# Mutating a nanobody against a phenylacetic acid degradation protein

The target was a phenylacetic acid degradation protein from Eubacteriales, possibly a single domain of it: MYNDLKSAIEFFKNDKFAASTGVEILSVETGRAVCALEISQGHVNSDGFVQGGVIFTLADSAFAVAANLGTADDCCVVTTQSNINFLSPAASGRLVAEAVCVRDGHSVSVYKVTVSDETNNPIAFATFTGYKVKK

The starting binder was a 121-residue nanobody: QVQLVESGGGLVQAGGSLRLSCAASGRIIYIPRMGWFRQAPGKEREFVAVVRYSGKNTDYAHSVKGRFTISRDNAKNTVYLQMNSLKPEDTAVYYCAVRAYLGEGRWEDYWGQGTQVTVSS

The site lay across a set of target strands and their adjoining loops. It combined the hydrophobic Leu26, Val34 and Val96 with charged residues including Glu24, Arg32, Glu38, Arg94 and Glu98, and with a loop from Asp117 to Asn120. The nanobody approached it mainly through CDR1 and CDR3. Numbering is sequential along each chain and follows no antibody scheme.

All structures and binding effects were computed, not measured. Each variant was compared with the parent sequence, meaning the best design up to that point.

## Tyr30 to Phe

In CDR1, Tyr30 rested against the target's Leu26, Arg94 and Val96 and hydrogen-bonded to Arg94. The mutation to Phe was predicted to be strongly affinity-reducing. The variant could not be placed on the target with confidence. Since Phe lacks only the hydroxyl, a polar partner for Arg94 probably mattered here.

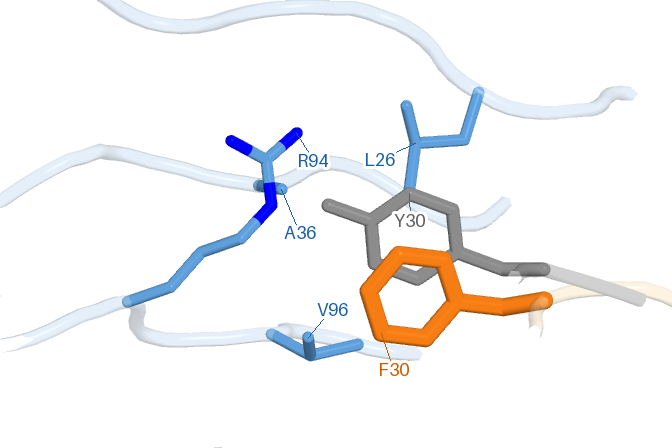
Tyr30 to Phe, with the old side chain in gray, the new one in orange, and target Leu26, Ala36, Arg94 and Val96 in blue. Dashes in these pictures mark polar contacts in a single prediction; a bond that most other predictions lack is treated as absent in the text.

## Gly103 to Ala

Gly103, in CDR3, only grazed the target's Glu98. After its mutation to Ala, the binder showed a gain in predicted affinity, and this variant became the parent sequence.

The Ala103 backbone hydrogen-bonded to target Arg32. Elsewhere, the binder's Tyr30 left Val96, its Tyr53 left Leu26, and its Arg99 lost a hydrogen bond to the Glu118 backbone. Alanine restricts the backbone more than glycine does, so it may have favored a loop shape that presented itself to Arg32.

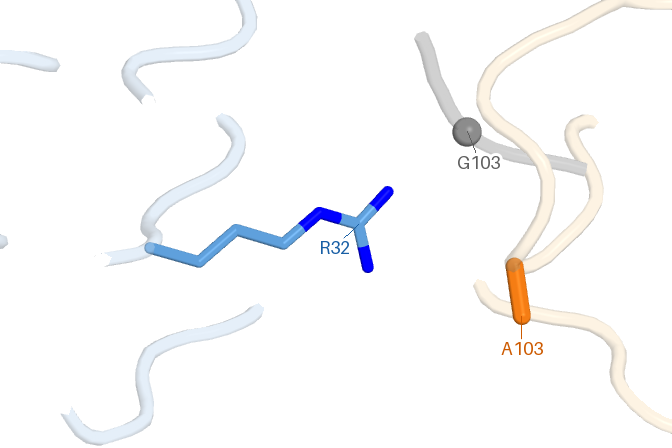
Gly103 to Ala beside target Arg32, with the old binder laid onto the new pose.

## Tyr30 to Lys

Tyr30 still touched target Leu26 and Arg94 and kept its hydrogen bond to the arginine. With Lys there, the binder's modelled hold loosened sharply, and no reliable binding mode emerged. A positive charge facing Arg94 was the likely problem.

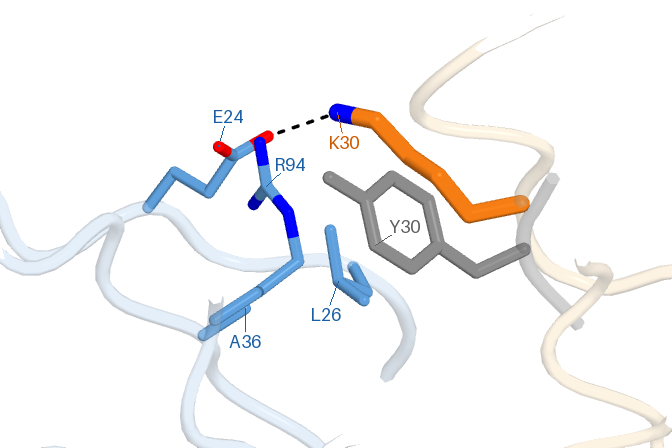
Tyr30 to Lys, with target Glu24, Leu26, Ala36 and Arg94.

## Tyr101 to Val

In CDR3, Tyr101 lay over target Val34 and Val96 and hydrogen-bonded to Glu98. Relative to the parent sequence, the Val variant was expected to bind far worse. Its position on the target was uncertain. Valine is hydrophobic, but was probably too short to cover the surface that the ring had covered.

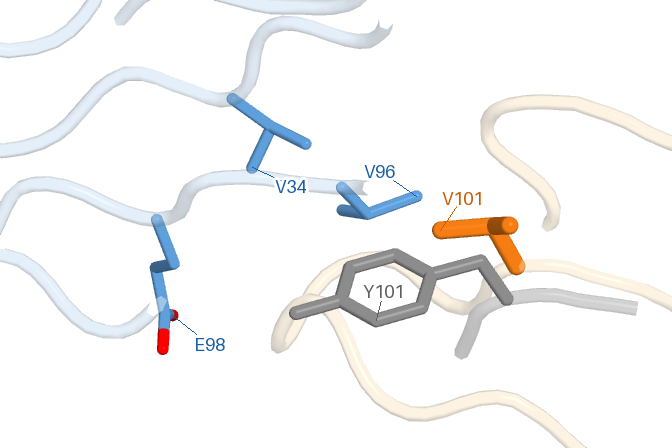
Tyr101 to Val, with target Val34, Val96 and Glu98.

## Pro32 to Ala

The binder's Pro32, in CDR1, sat against target Arg94. With Ala in its place, the binder fell far behind the parent sequence in predicted binding. No convincing complex was found. The smaller residue may have given up packing, the loop restraint that proline provides, or both.

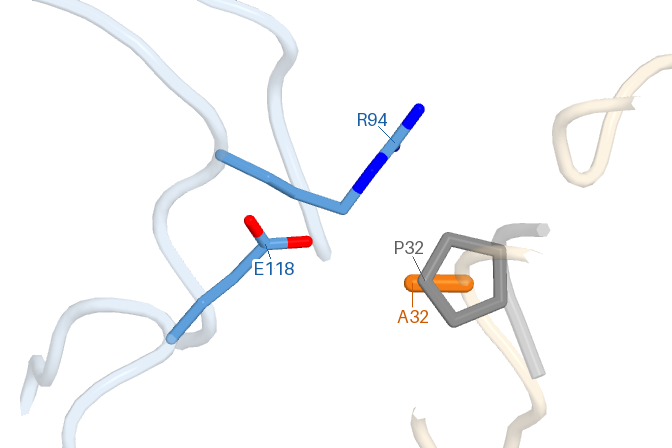
Pro32 to Ala, with target Arg94 and Glu118.

## Tyr30 to Glu

This mutation replaced the tyrosine that contacted target Leu26 and Arg94 with an acid. It was predicted to enhance affinity and was carried forward alongside Ala103.

Glu30 kept the packing against both residues and formed a salt bridge with Arg94. The binder's Ile29 also reached Leu26, while its Tyr101 lost the hydrogen bond to Glu98. Taken with Phe and Lys, this suggested that the position needed a partner for the arginine more than it needed a ring.

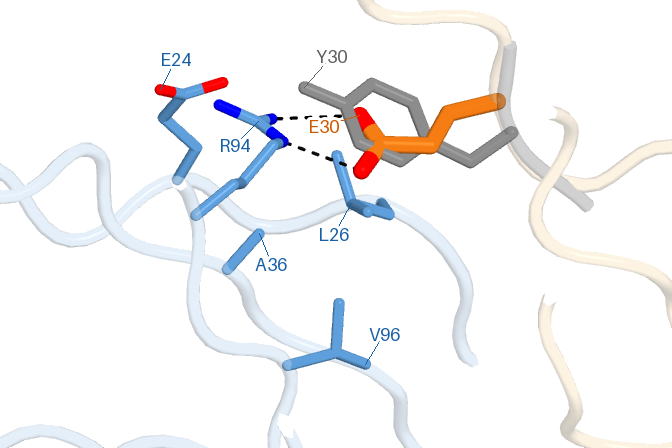
Tyr30 to Glu, with target Glu24, Leu26, Ala36, Arg94 and Val96.

## Glu104 to Gly

In this parent sequence, Glu104 of CDR3 made no persistent contact with the target. Once Gly was present, the computed hold weakened greatly, and the binder had no well-defined placement. The contacts did not explain this, although added loop flexibility was one possibility.

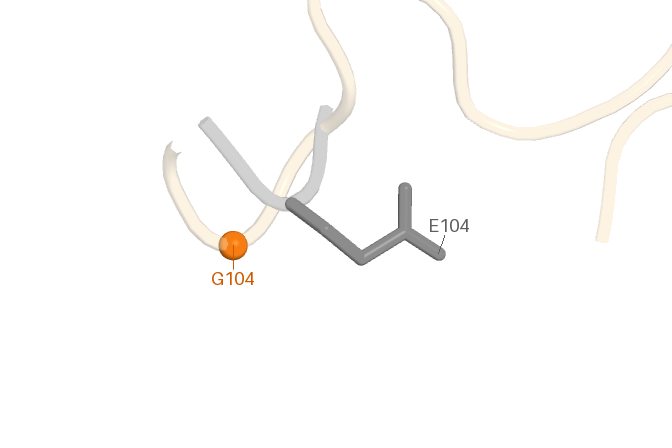
Glu104 to Gly, with no target residue close enough to be drawn.

## Arg106 to Gly

Arg106, also in CDR3, merely brushed target Asn120. Compared with the parent sequence, the Gly variant was predicted to bind much more weakly. It gave no trustworthy pose. So slight a contact hardly accounted for the loss, and the arginine may instead have supported the loop's shape.

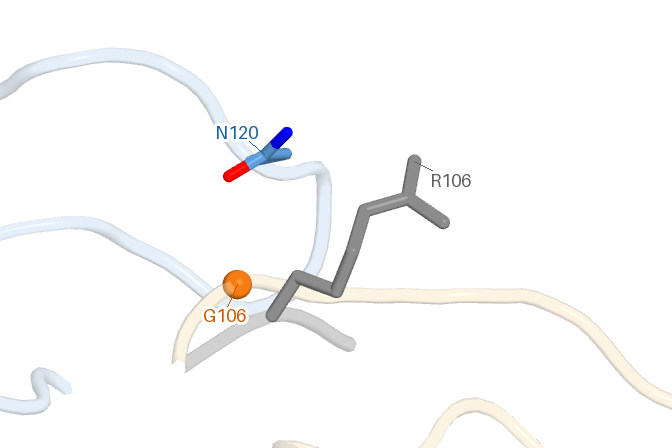
Arg106 to Gly, with target Asn120.

## Pro32 to Leu

Pro32 was still packed against target Arg94. With Leu in place, the binder outperformed the parent sequence in the prediction, and Leu32 was kept with Glu30 and Ala103.

The leucine touched both Arg94 and Glu118 of the target. In CDR2, Arg52 gained a salt bridge to Glu118, and Tyr53 settled against Glu38 and hydrogen-bonded to Arg94. Proline itself was evidently dispensable. Given the Ala result, the likelier requirement was enough bulk to fill this space.

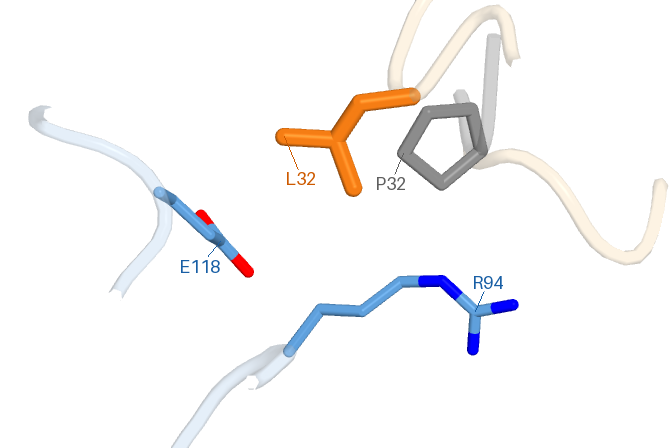
Pro32 to Leu, with target Arg94 and Glu118.

## Glu30 to Tyr

Glu30 packed against target Leu26 and Arg94 and paired with the arginine's charge, but it also lay near the like-charged Glu24. Restoring Tyr was computed to be strongly affinity-reducing, and no dependable pose remained. Tyrosine had been tolerated earlier, so the interface with Leu32 may have relied more on the salt bridge or left less room for a ring.

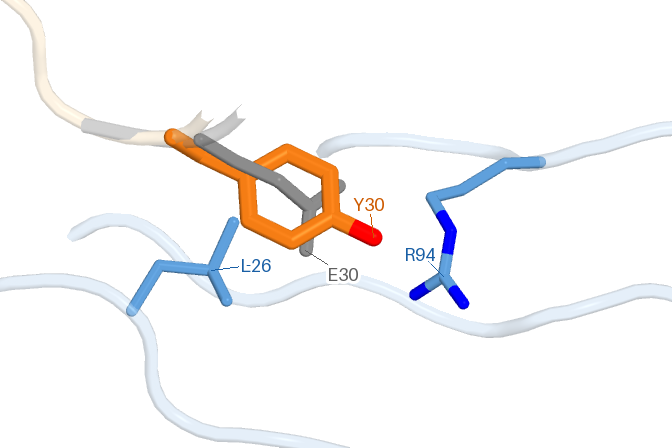
Glu30 to Tyr, with target Leu26 and Arg94.

## Glu104 to Gly in the Leu32 background

Glu104 now made glancing contact with target Arg32. After mutation to Gly, the binder showed about the same predicted affinity as the parent sequence, which was retained.

The Gly104 backbone and the binder's Tyr101 hydrogen-bonded to target Glu98. Its Tyr53 gained a hydrogen bond to Glu38 and its Arg106 packed against Asn120, but Ala103 lost its bond to Arg32. Only Leu32 distinguished this variant from the earlier Gly104 one, so firmer anchoring through CDR1 and CDR2 may have made the glycine tolerable.

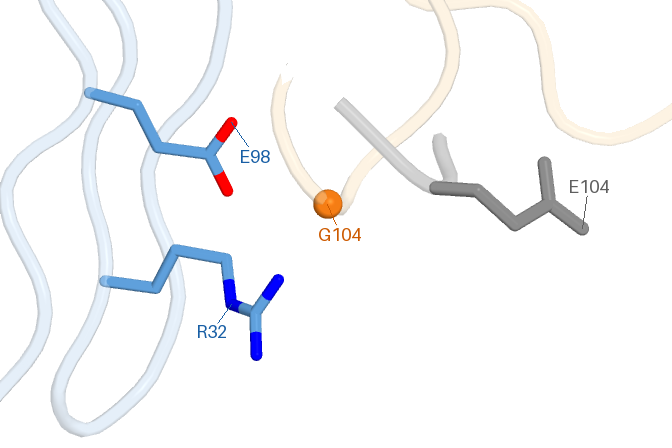
Glu104 to Gly, with target Arg32 and Glu98.

## Glu30 to Asp

Glu30 lay against target Leu26 and Arg94, and Asp offered the same charge on a side chain one methylene shorter. With Asp present, the modelled hold loosened, so Glu stayed.

Asp30 kept the salt bridge and the Leu26 contact but no longer packed against Arg94. The binder also lost the salt bridge from Arg33 to Glu118 and the hydrogen bond from Tyr53 to Arg94. Reach apparently mattered as well as charge.

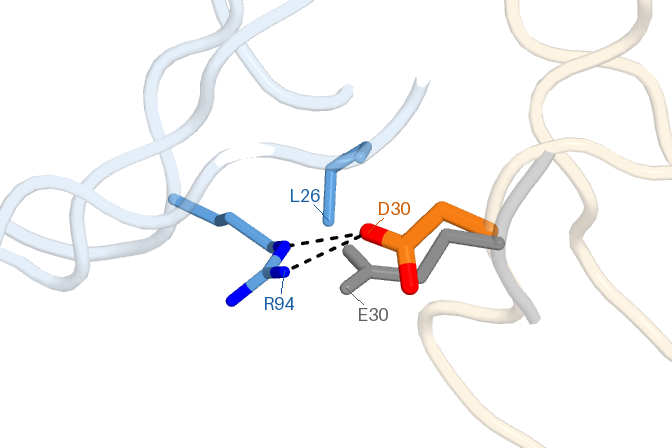
Glu30 to Asp, with target Leu26 and Arg94.

## Tyr53 to His

Tyr53 of CDR2 leaned on target Glu38 and Arg94 and hydrogen-bonded to the latter. The His variant was expected to bind about as well as the parent sequence and was not adopted. His53 reproduced those contacts, and the binder's Tyr101 regained its bond to Glu98. Either polar ring seemed able to do the job.

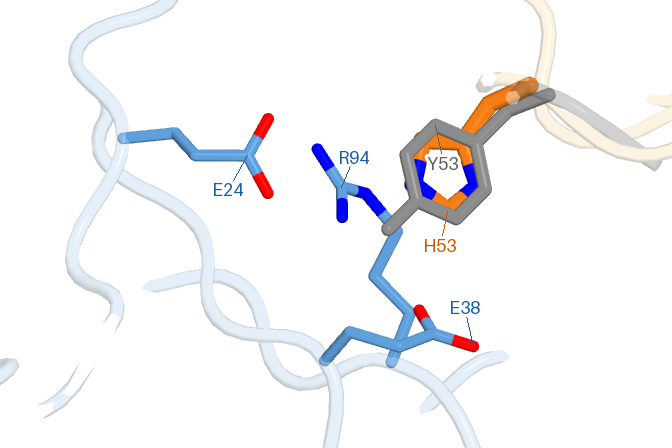
Tyr53 to His, with target Glu24, Glu38 and Arg94.

## Ala103 to Gly

Ala103 held target Arg32 through a backbone hydrogen bond. With Gly back in place, the binder roughly matched the parent sequence in predicted binding, and Ala stayed.

Gly103 only skimmed target Glu98, but the binder's Tyr101 and Glu104 backbone hydrogen-bonded to that residue, and its Arg106 met Asn120. These contacts may have compensated, leaving alanine's earlier advantage undetectable in this background.

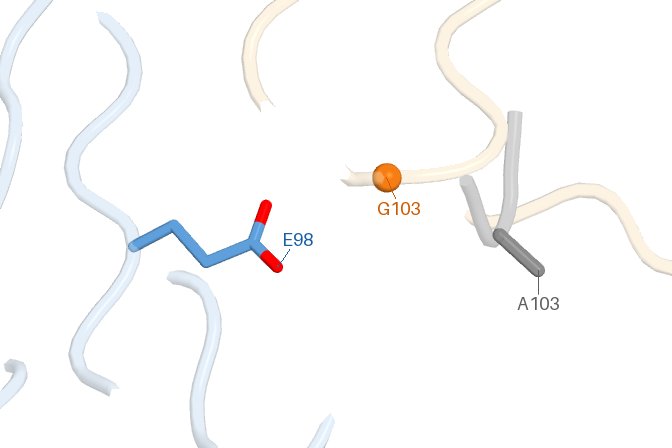
Ala103 to Gly, with target Glu98.

## Tyr101 to Ile

Tyr101 covered target Val34 and Val96. The mutation to Ile was predicted to reduce affinity greatly, and Tyr was kept.

Ile101 touched Val96 but not Val34. New contacts from the binder's Tyr53 to Glu38 and Arg106 to Asn120 did not make up the difference. As with Val, a branched aliphatic side chain seemed unable to span the patch.

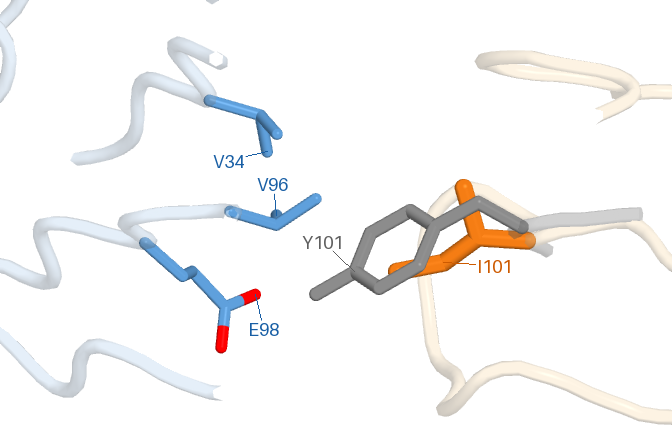
Tyr101 to Ile, with target Val34, Val96 and Glu98.

## The final design and what the target wants

The best design carried Tyr30 to Glu, Pro32 to Leu and Gly103 to Ala. Its interface was modelled with confidence, and it was predicted to bind far better than the start.

Its sequence was: QVQLVESGGGLVQAGGSLRLSCAASGRIIEILRMGWFRQAPGKEREFVAVVRYSGKNTDYAHSVKGRFTISRDNAKNTVYLQMNSLKPEDTAVYYCAVRAYLAEGRWEDYWGQGTQVTVSS

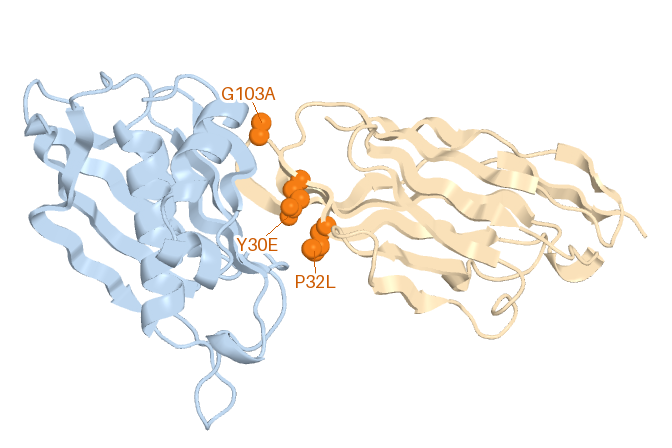
The final complex, with the target in pale blue, the binder in pale orange, and side chains that differ from the start as orange spheres.

The predictions favored a binder built around target Arg94. That meant an acid long enough to pack and form a salt bridge at binder position 30, a bulky hydrophobic residue at 32, and a polar ring, Tyr or His, at 53. They also favored a ring at 101 spanning target Val34 and Val96.

Other binder residues contributed contacts but were never varied. Ile29 lay on target Leu26, Ser27 and Val34, while Arg33, Arg52 and Arg99 converged on Glu118. Trp107 linked Val96 to the loop from Asp117 to Asn120.

The predictions argued against Lys, Phe or Asp at 30, or Tyr there once Leu32 was present, and against Ala at 32 and Val or Ile at 101. Glycine in CDR3 called for caution even where contacts were sparse. It was very costly in its one test at 106, while at 103 and 104 its effect depended on the rest of the binder.